Researcher: The target is the copper chaperone CopZ from an unclassified Massilia.

Target sequence: MIHHSLQLASVLDVAGVIKVMDALRAVPGVDAVEAVSGERVVEVRFDQNRTSPQELGTVLARSGYPQQATRHAGGSCCGGCGG

Starting antibody Fv: VH: QVQLVQSGAEVKKPGSSVKVSCRASGGFDSDDGISWVRQAPGQGLEWMGGILDSDGTAHYAQKFQGRVTITADASTSTAYMELSSLRSEDTAVYYCARVVSYNRPGSGKNAYLIDYWGQGTLVTVSS VL: AIRMTQSPSSVSASVGDRVTITCRASQSINNYLAWYQQKPGKAPKLLIYSASRLASGVPSRFSGSGSGTDFTLTISSLQPEDFATYYCQQNYDLPLTFGPGTKVDIK

Structure prediction before any mutation:
Amino acid sequence: MIHHSLQLASVLDVAGVIKVMDALRAVPGVDAVEAVSGERVVEVRFDQNRTSPQELGTVLARSGYPQQATRHAGGSCCGGCGG
Amino acid sequence: QVQLVQSGAEVKKPGSSVKVSCRASGGFDSDDGISWVRQAPGQGLEWMGGILDSDGTAHYAQKFQGRVTITADASTSTAYMELSSLRSEDTAVYYCARVVSYNRPGSGKNAYLIDYWGQGTLVTVSS
Amino acid sequence: AIRMTQSPSSVSASVGDRVTITCRASQSINNYLAWYQQKPGKAPKLLIYSASRLASGVPSRFSGSGSGTDFTLTISSLQPEDFATYYCQQNYDLPLTFGPGTKVDIK
């Protein structure tokens, strides 16, 4: 099980919390989801053999809750590694 | 933040109709629904019906079936509730309210949360 | 339709008291239960959704618990601004139904 934080582009309201939790809990391999209204972060626990942060991010985007654009990974990625 | 602004108070005679409007100042999201809830003086909250999903289908509480018509106009971000054949017991504050629709896991059905309310419209029915 | 009941119908309490309001559904509604606060002359305001989750801006003295058919709203330390009527509401199935309300008066 992996714990992962998803940073959203917009602050969640009550409707957003419900929709995000519903969408992520429907993904096979997701064990727990936590979100709080007034925040941009969603905490997810999932089985890395069944799903991935990329799949979870795609599910959120389809539900209308895209993540913040990722920061440049130039300094944190090993240069030339597959991305 | 969505704001729901309702039309002003109305005084009506028995047997007439009333049409209350509700404008969403941030526009309607295609996933957002609208409900209508009324409250007679000194009484509790009573759900009348709503357009709850993006298919635009209106649902009505059985008590109001046949007397209430709920519609929405996406181009103006406005919902309407029309109640006909008014009686004195229809004197109430009528609220519109935003509804969040989401799936119930494993059931194939949706759940519906009212998360924000308009200011209310007093309708007085007197002879 | 799913019938909702509340107890008590009214309560008078002092500032600082713990106030407990119960809500019962006529069938299991899992955690699809909301609580609303309504002050005189104002629209209802969402306090709690999904039985136990606080809405944005709601003070932490409010909490909700329960699942299935039995639910509780608790105000851990009653404040003067908590004078209001409190409604539970199931959002599990149509028609949406409210409890009859519990009026909280401050002594």

Modeller: Every structure and every verdict on binding here is a computed prediction, not a measurement.

Researcher: Numbering sequentially along the heavy chain (HC) and light chain (LC), what does LC A55Y in CDR-L2 do?

Modeller: It underperforms the starting design in silico. Tyrosine puts a large aromatic ring where there was only a methyl group, but neither version has a reliably predicted placement on the target, so no contact accounts for the drop. The starting design remains the current lead.

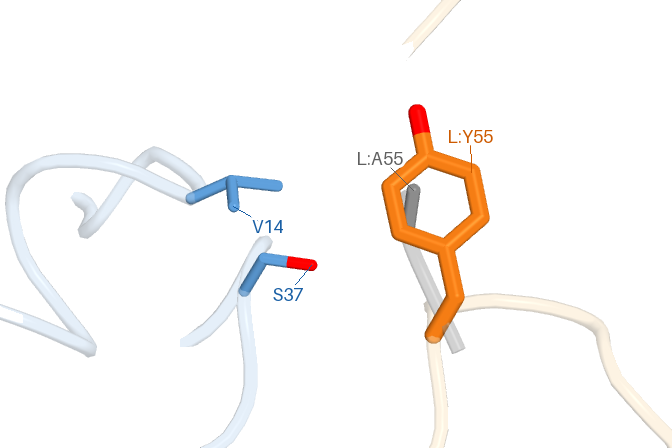
LC A55Y near target V14 and S37, with the old side chain in gray, the new one in orange and target residues in blue. Throughout, dashed lines are the polar contacts of just the one model drawn; the discussion ignores those that don't recur across predictions.

Researcher: What about HC Y102K, in CDR-H3?

Modeller: This mutant also underperforms in silico. An aromatic side chain gives way to a flexible, positively charged one. The binding mode is uncertain before and after, so I cannot say whether the lost ring or the added charge matters.

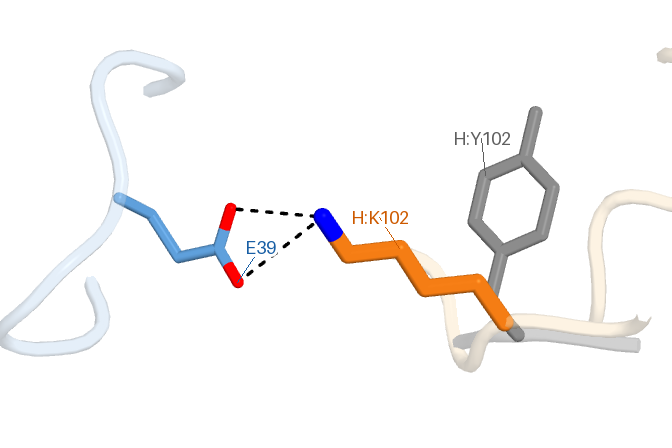
HC Y102K with target E39, the old binder superposed on the new pose.

Researcher: And HC D31A, in CDR-H1?

Modeller: In silico it is about level with the current lead, and it is not kept. Removing this negative charge makes little predicted difference, though without a settled pose that says little about what the residue faces.

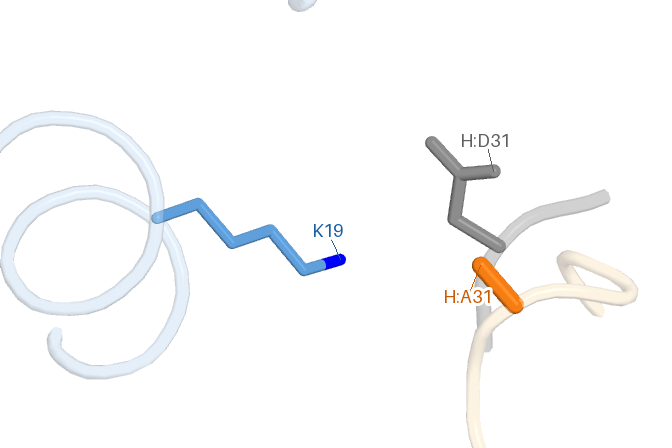
HC D31A with target K19.

Researcher: How does a mutant combining HC D32G, HC L113I and LC Y49V fare?

Modeller: Together the edits underperform in silico. They remove a charge from CDR-H1, move a side-chain branch in CDR-H3 and shrink an aromatic residue in the LC framework. The pose stays unresolved, and the loss cannot be assigned to any one edit.

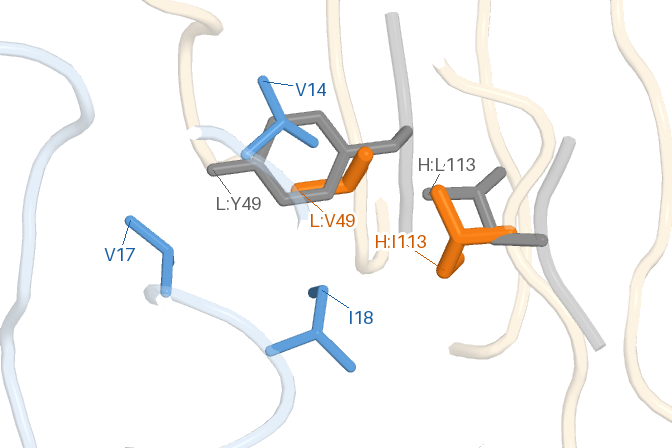
LC Y49V and HC L113I with target V14, V17 and I18.

Researcher: What if HC 113 is edited alone, as L113A?

Modeller: That underperforms the current lead in silico as well. Alanine removes most of leucine's hydrophobic bulk. This hints that the bulk is useful, but neither model is dependable enough to show what it touches.

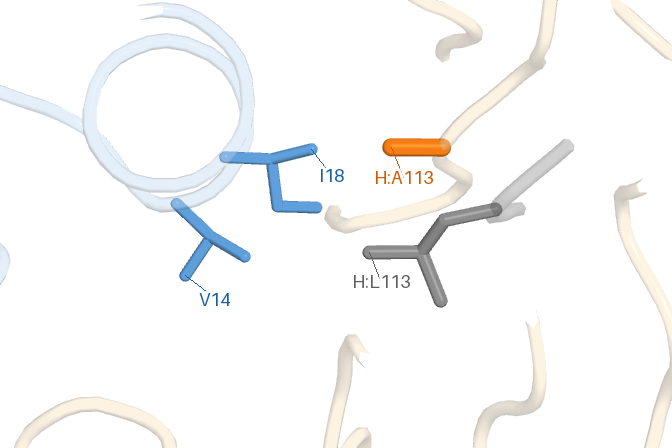
HC L113A with target V14 and I18.

Researcher: What happens with HC V100T, in the same loop?

Modeller: Threonine underperforms valine in silico. The two are nearly the same shape, with a hydroxyl replacing a methyl group, so the position may prefer a nonpolar side chain. That inference rests on chemistry alone, since the docking remains uncertain.

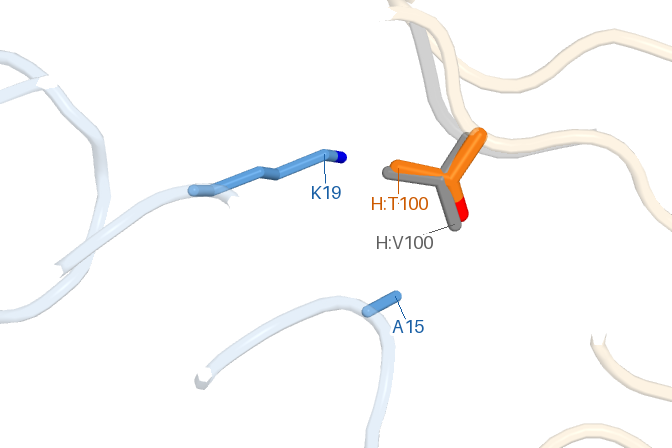
HC V100T with target A15 and K19.

Researcher: And HC D115M, near the end of CDR-H3?

Modeller: The mutant underperforms in silico. An aspartate here often helps organize the base of the loop in antibodies, a job methionine would do poorly. There are no trustworthy target contacts in either version to offer another explanation.

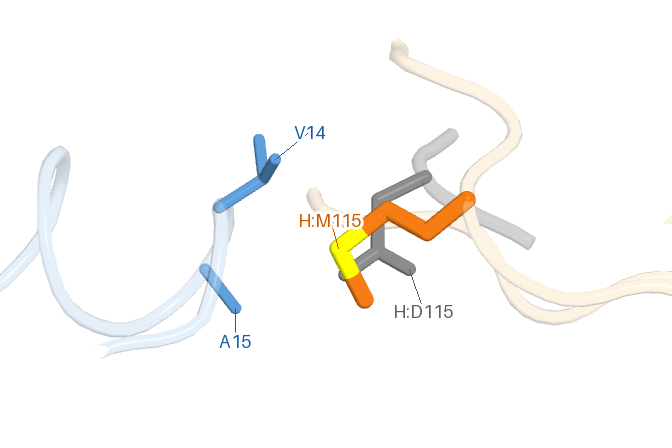
HC D115M with target V14 and A15.

Researcher: What does LC Y49Q do on its own?

Modeller: In silico, it underperforms the current lead. Glutamine can still form hydrogen bonds but lacks tyrosine's broad, flat ring. The ring may be the useful part, although neither complex is modelled clearly enough to tell.

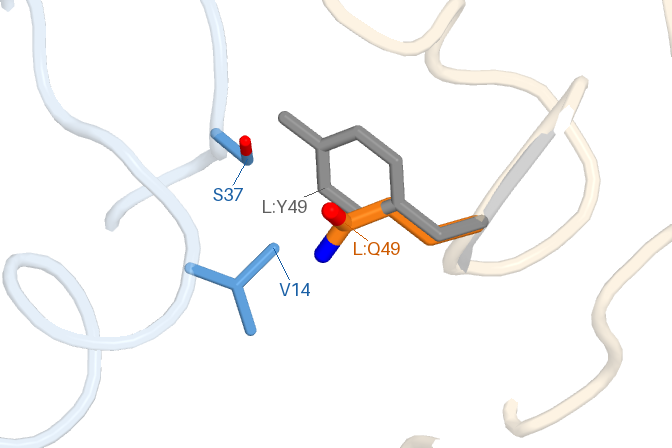
LC Y49Q with target V14 and S37, the old binder overlaid on the new pose.

Researcher: How about LC S56L, in CDR-L2?

Modeller: This mutant outperforms the starting design in silico and becomes the current lead. With serine the antibody had no well-defined position on the target. With leucine it has one, and LC L56 rests against target loop residues D13 and S37. Both are polar, but their carbon atoms still offer a surface to lean on. The larger nonpolar side chain plausibly covers that surface and helps seat CDR-L2.

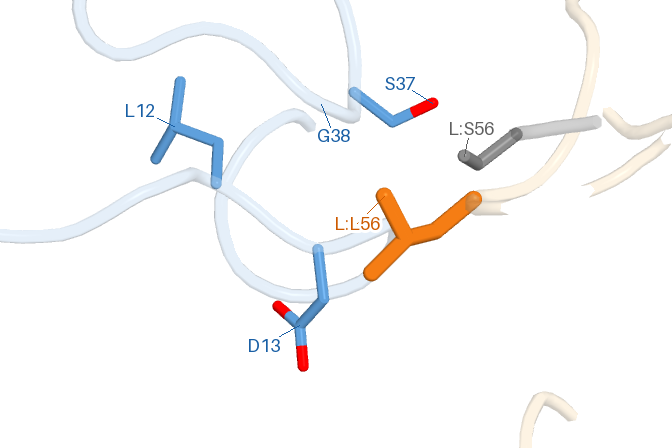
LC S56L with target L12, D13, S37 and G38.

Researcher: With that edit carried forward, what does LC L56R do?

Modeller: It underperforms the current lead in silico by a wide margin. Leucine lay against target D13 and S37, whereas with arginine the whole pose becomes uncertain. One might expect arginine to pair with D13, but no such bridge can be established. Taken with serine, this suggests the spot favors nonpolar bulk over a small polar group or a long charged one. Leucine stays.

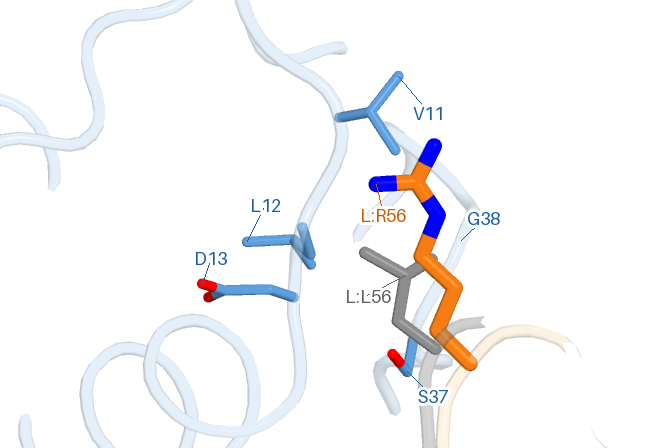
LC L56R with target V11, L12, D13, S37 and G38.

Researcher: And LC R53N, also in CDR-L2?

Modeller: Asparagine underperforms in silico. In the current lead, LC R53 lies along target M21, forms a salt bridge with E34 on a target strand and hydrogen-bonds to the backbone of target A35. Asparagine is neutral and much shorter, and the mutant has no dependable pose. Arginine probably suits this site because its long stem can cover the methionine while its charged tip reaches the polar partners.

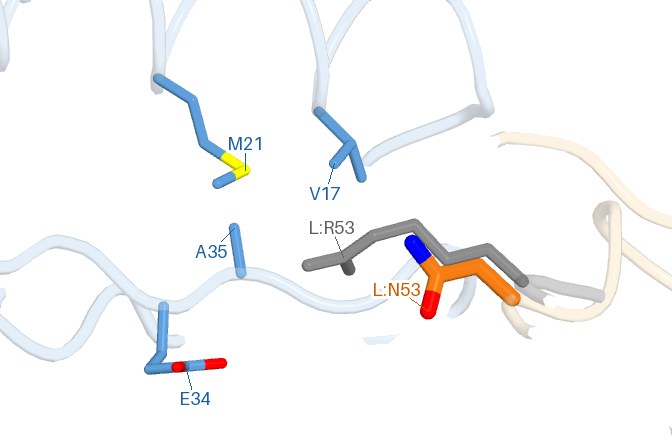
LC R53N with target V17, M21, E34 and A35.

Researcher: What about HC R98V, at the start of CDR-H3?

Modeller: It underperforms heavily in silico. HC R98 sits close to target K19, another positive charge, so removing it might seem helpful, yet with valine the pose is no longer well defined. The target contacts do not explain this. Arginine here commonly supports the base of CDR-H3, and that role could outweigh the repulsion. The current lead keeps it.

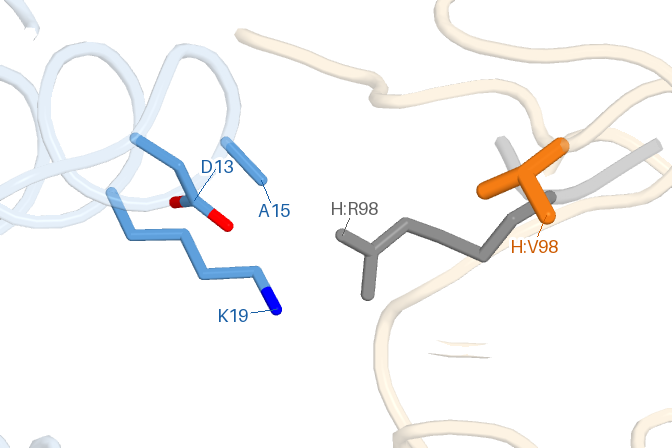
HC R98V with target D13, A15 and K19.

Researcher: Returning to HC 102, how does Y102F compare?

Modeller: The two perform about equally in silico, so the current lead is unchanged. Tyrosine touches I18 and D22 on the target helix, and phenylalanine does the same. Since they differ only by the hydroxyl, that group appears to add little here.

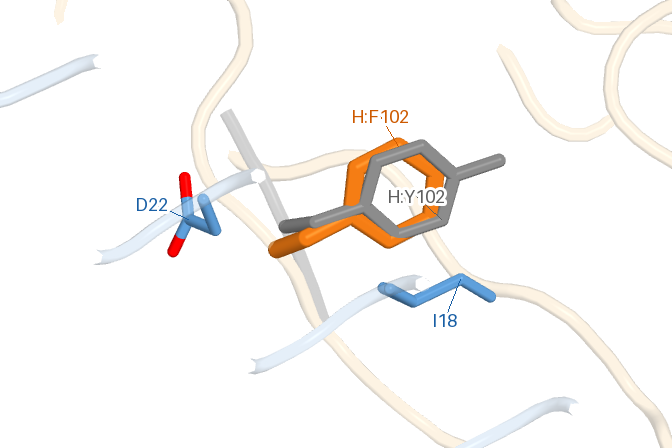
HC Y102F with target I18 and D22.

Researcher: What comes of making HC D53L, HC Y102Q and LC N30S together?

Modeller: The combination outperforms the current lead in silico by a large margin and takes its place, with all three edits carried forward. HC 53 in CDR-H2 and LC 30 in CDR-L1 have no persistent contact with the target before or after. At HC 102, glutamine keeps the contact with target I18 but gives up the one with D22, which neighboring HC N103 now lies against.

A slimmer residue at HC 102 may let the loop settle differently on the helix. Slimness alone is unlikely to be enough, given that lysine underperformed in the starting design. The other edits could also act indirectly, through loop shape or charge, so none can be given the credit.

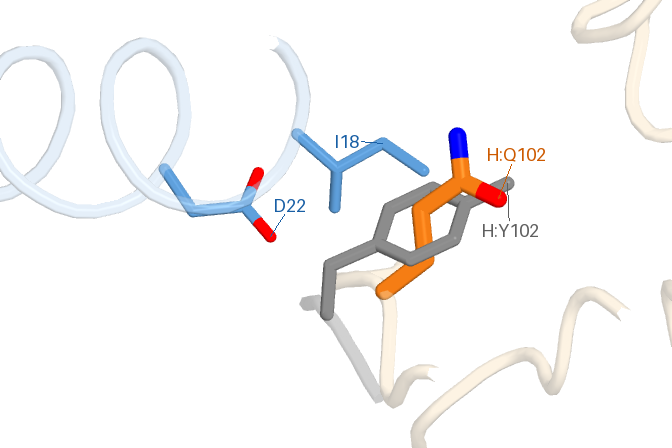
HC Y102Q with target I18 and D22.

Researcher: On that background, what does LC Y49F do?

Modeller: Phenylalanine outperforms tyrosine in silico, and this mutant becomes the current lead. The tyrosine ring already met target V14 and I18, and phenylalanine reaches V17 as well. These residues form a hydrophobic patch on the helix, so dropping the hydroxyl probably lets the ring nestle closer without burying a polar group. That reading fits the earlier loss with polar glutamine, and is compatible with the loss in the combined mutant carrying the smaller valine. The predicted gain comes even though a backbone hydrogen bond between LC L56 and target S37 disappears.

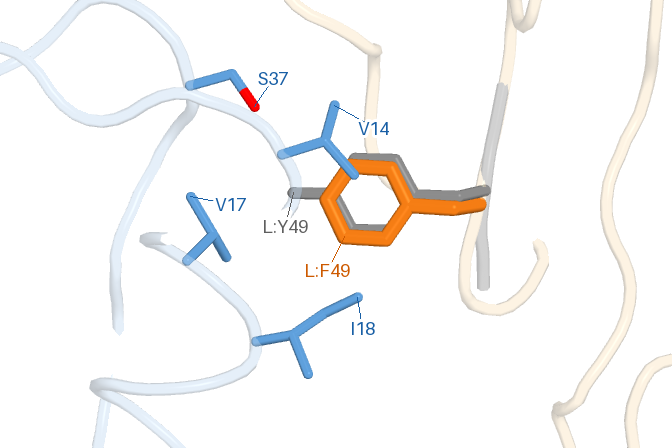
LC Y49F with target V14, V17, I18 and S37.

Researcher: And HC L113Y?

Modeller: In silico this mutant greatly underperforms the current lead and is not kept. Tyrosine touches target I18 just as leucine did, but the pose shifts and HC N103 loses its contact with target D22. The larger ring probably keeps its own contact at the cost of displacing the rest of the interface. Since alanine also underperformed, albeit in the starting design, this position seems to want a medium-sized hydrophobic residue.

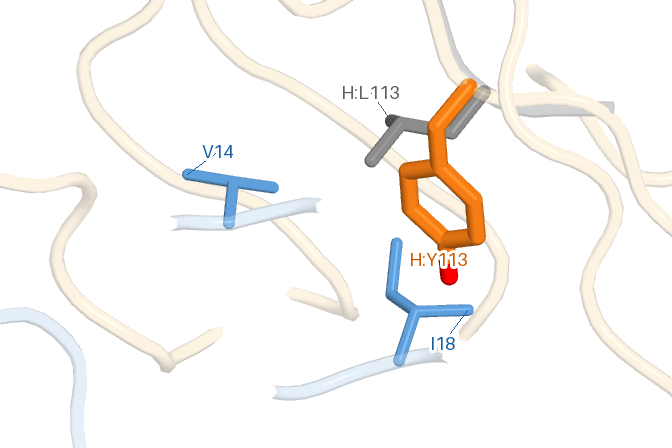
HC L113Y with target V14 and I18.

Researcher: Which design comes out best overall?

Modeller: The one carrying HC D53L, HC Y102Q, LC N30S, LC Y49F and LC S56L. It far outperforms the starting design in silico, and its interface is predicted with confidence.

Final sequence: VH: QVQLVQSGAEVKKPGSSVKVSCRASGGFDSDDGISWVRQAPGQGLEWMGGILLSDGTAHYAQKFQGRVTITADASTSTAYMELSSLRSEDTAVYYCARVVSQNRPGSGKNAYLIDYWGQGTLVTVSS VL: AIRMTQSPSSVSASVGDRVTITCRASQSISNYLAWYQQKPGKAPKLLIFSASRLALGVPSRFSGSGSGTDFTLTISSLQPEDFATYYCQQNYDLPLTFGPGTKVDIK

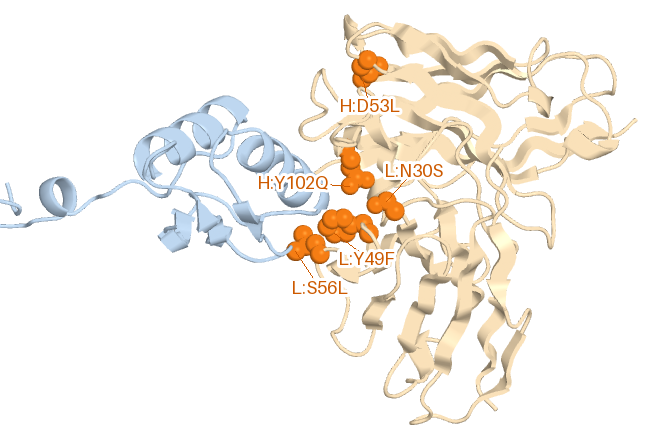
The whole final complex, with the target in pale blue, the binder in pale orange and side chains that differ from the start as orange spheres.

Researcher: So what does this target want from a binder?

Modeller: The predictions favor close nonpolar cover over the target helix at V14, A15, V17 and I18. LC F49 lays a ring without a hydroxyl across V14, V17 and I18, while LC L46 meets V14. HC V100 covers A15 and I18, and HC L113 and the neutral HC Q102 also close around I18.

Around that patch, the models favor matched charges and hydrogen bonds. HC D29 and D32 form salt bridges with target K19, and HC N103 meets target D22 with close contact and a backbone hydrogen bond, though no single edit tests these positions. LC R53 supplies a long, positive side chain for target M21, E34 and A35, despite the nearby target R25. At the target loop, LC L54 makes a backbone hydrogen bond with S37, and LC L56 provides nonpolar bulk against D13 and S37.

The predictions disfavor polar replacements at LC 49 and HC 100, lysine at HC 102, serine or arginine at LC 56, a short neutral residue at LC 53, and anything much smaller or larger than leucine at HC 113. They also favor leaving HC R98 and D115 in place at the base of CDR-H3, even though HC R98 sits near a like charge on the target.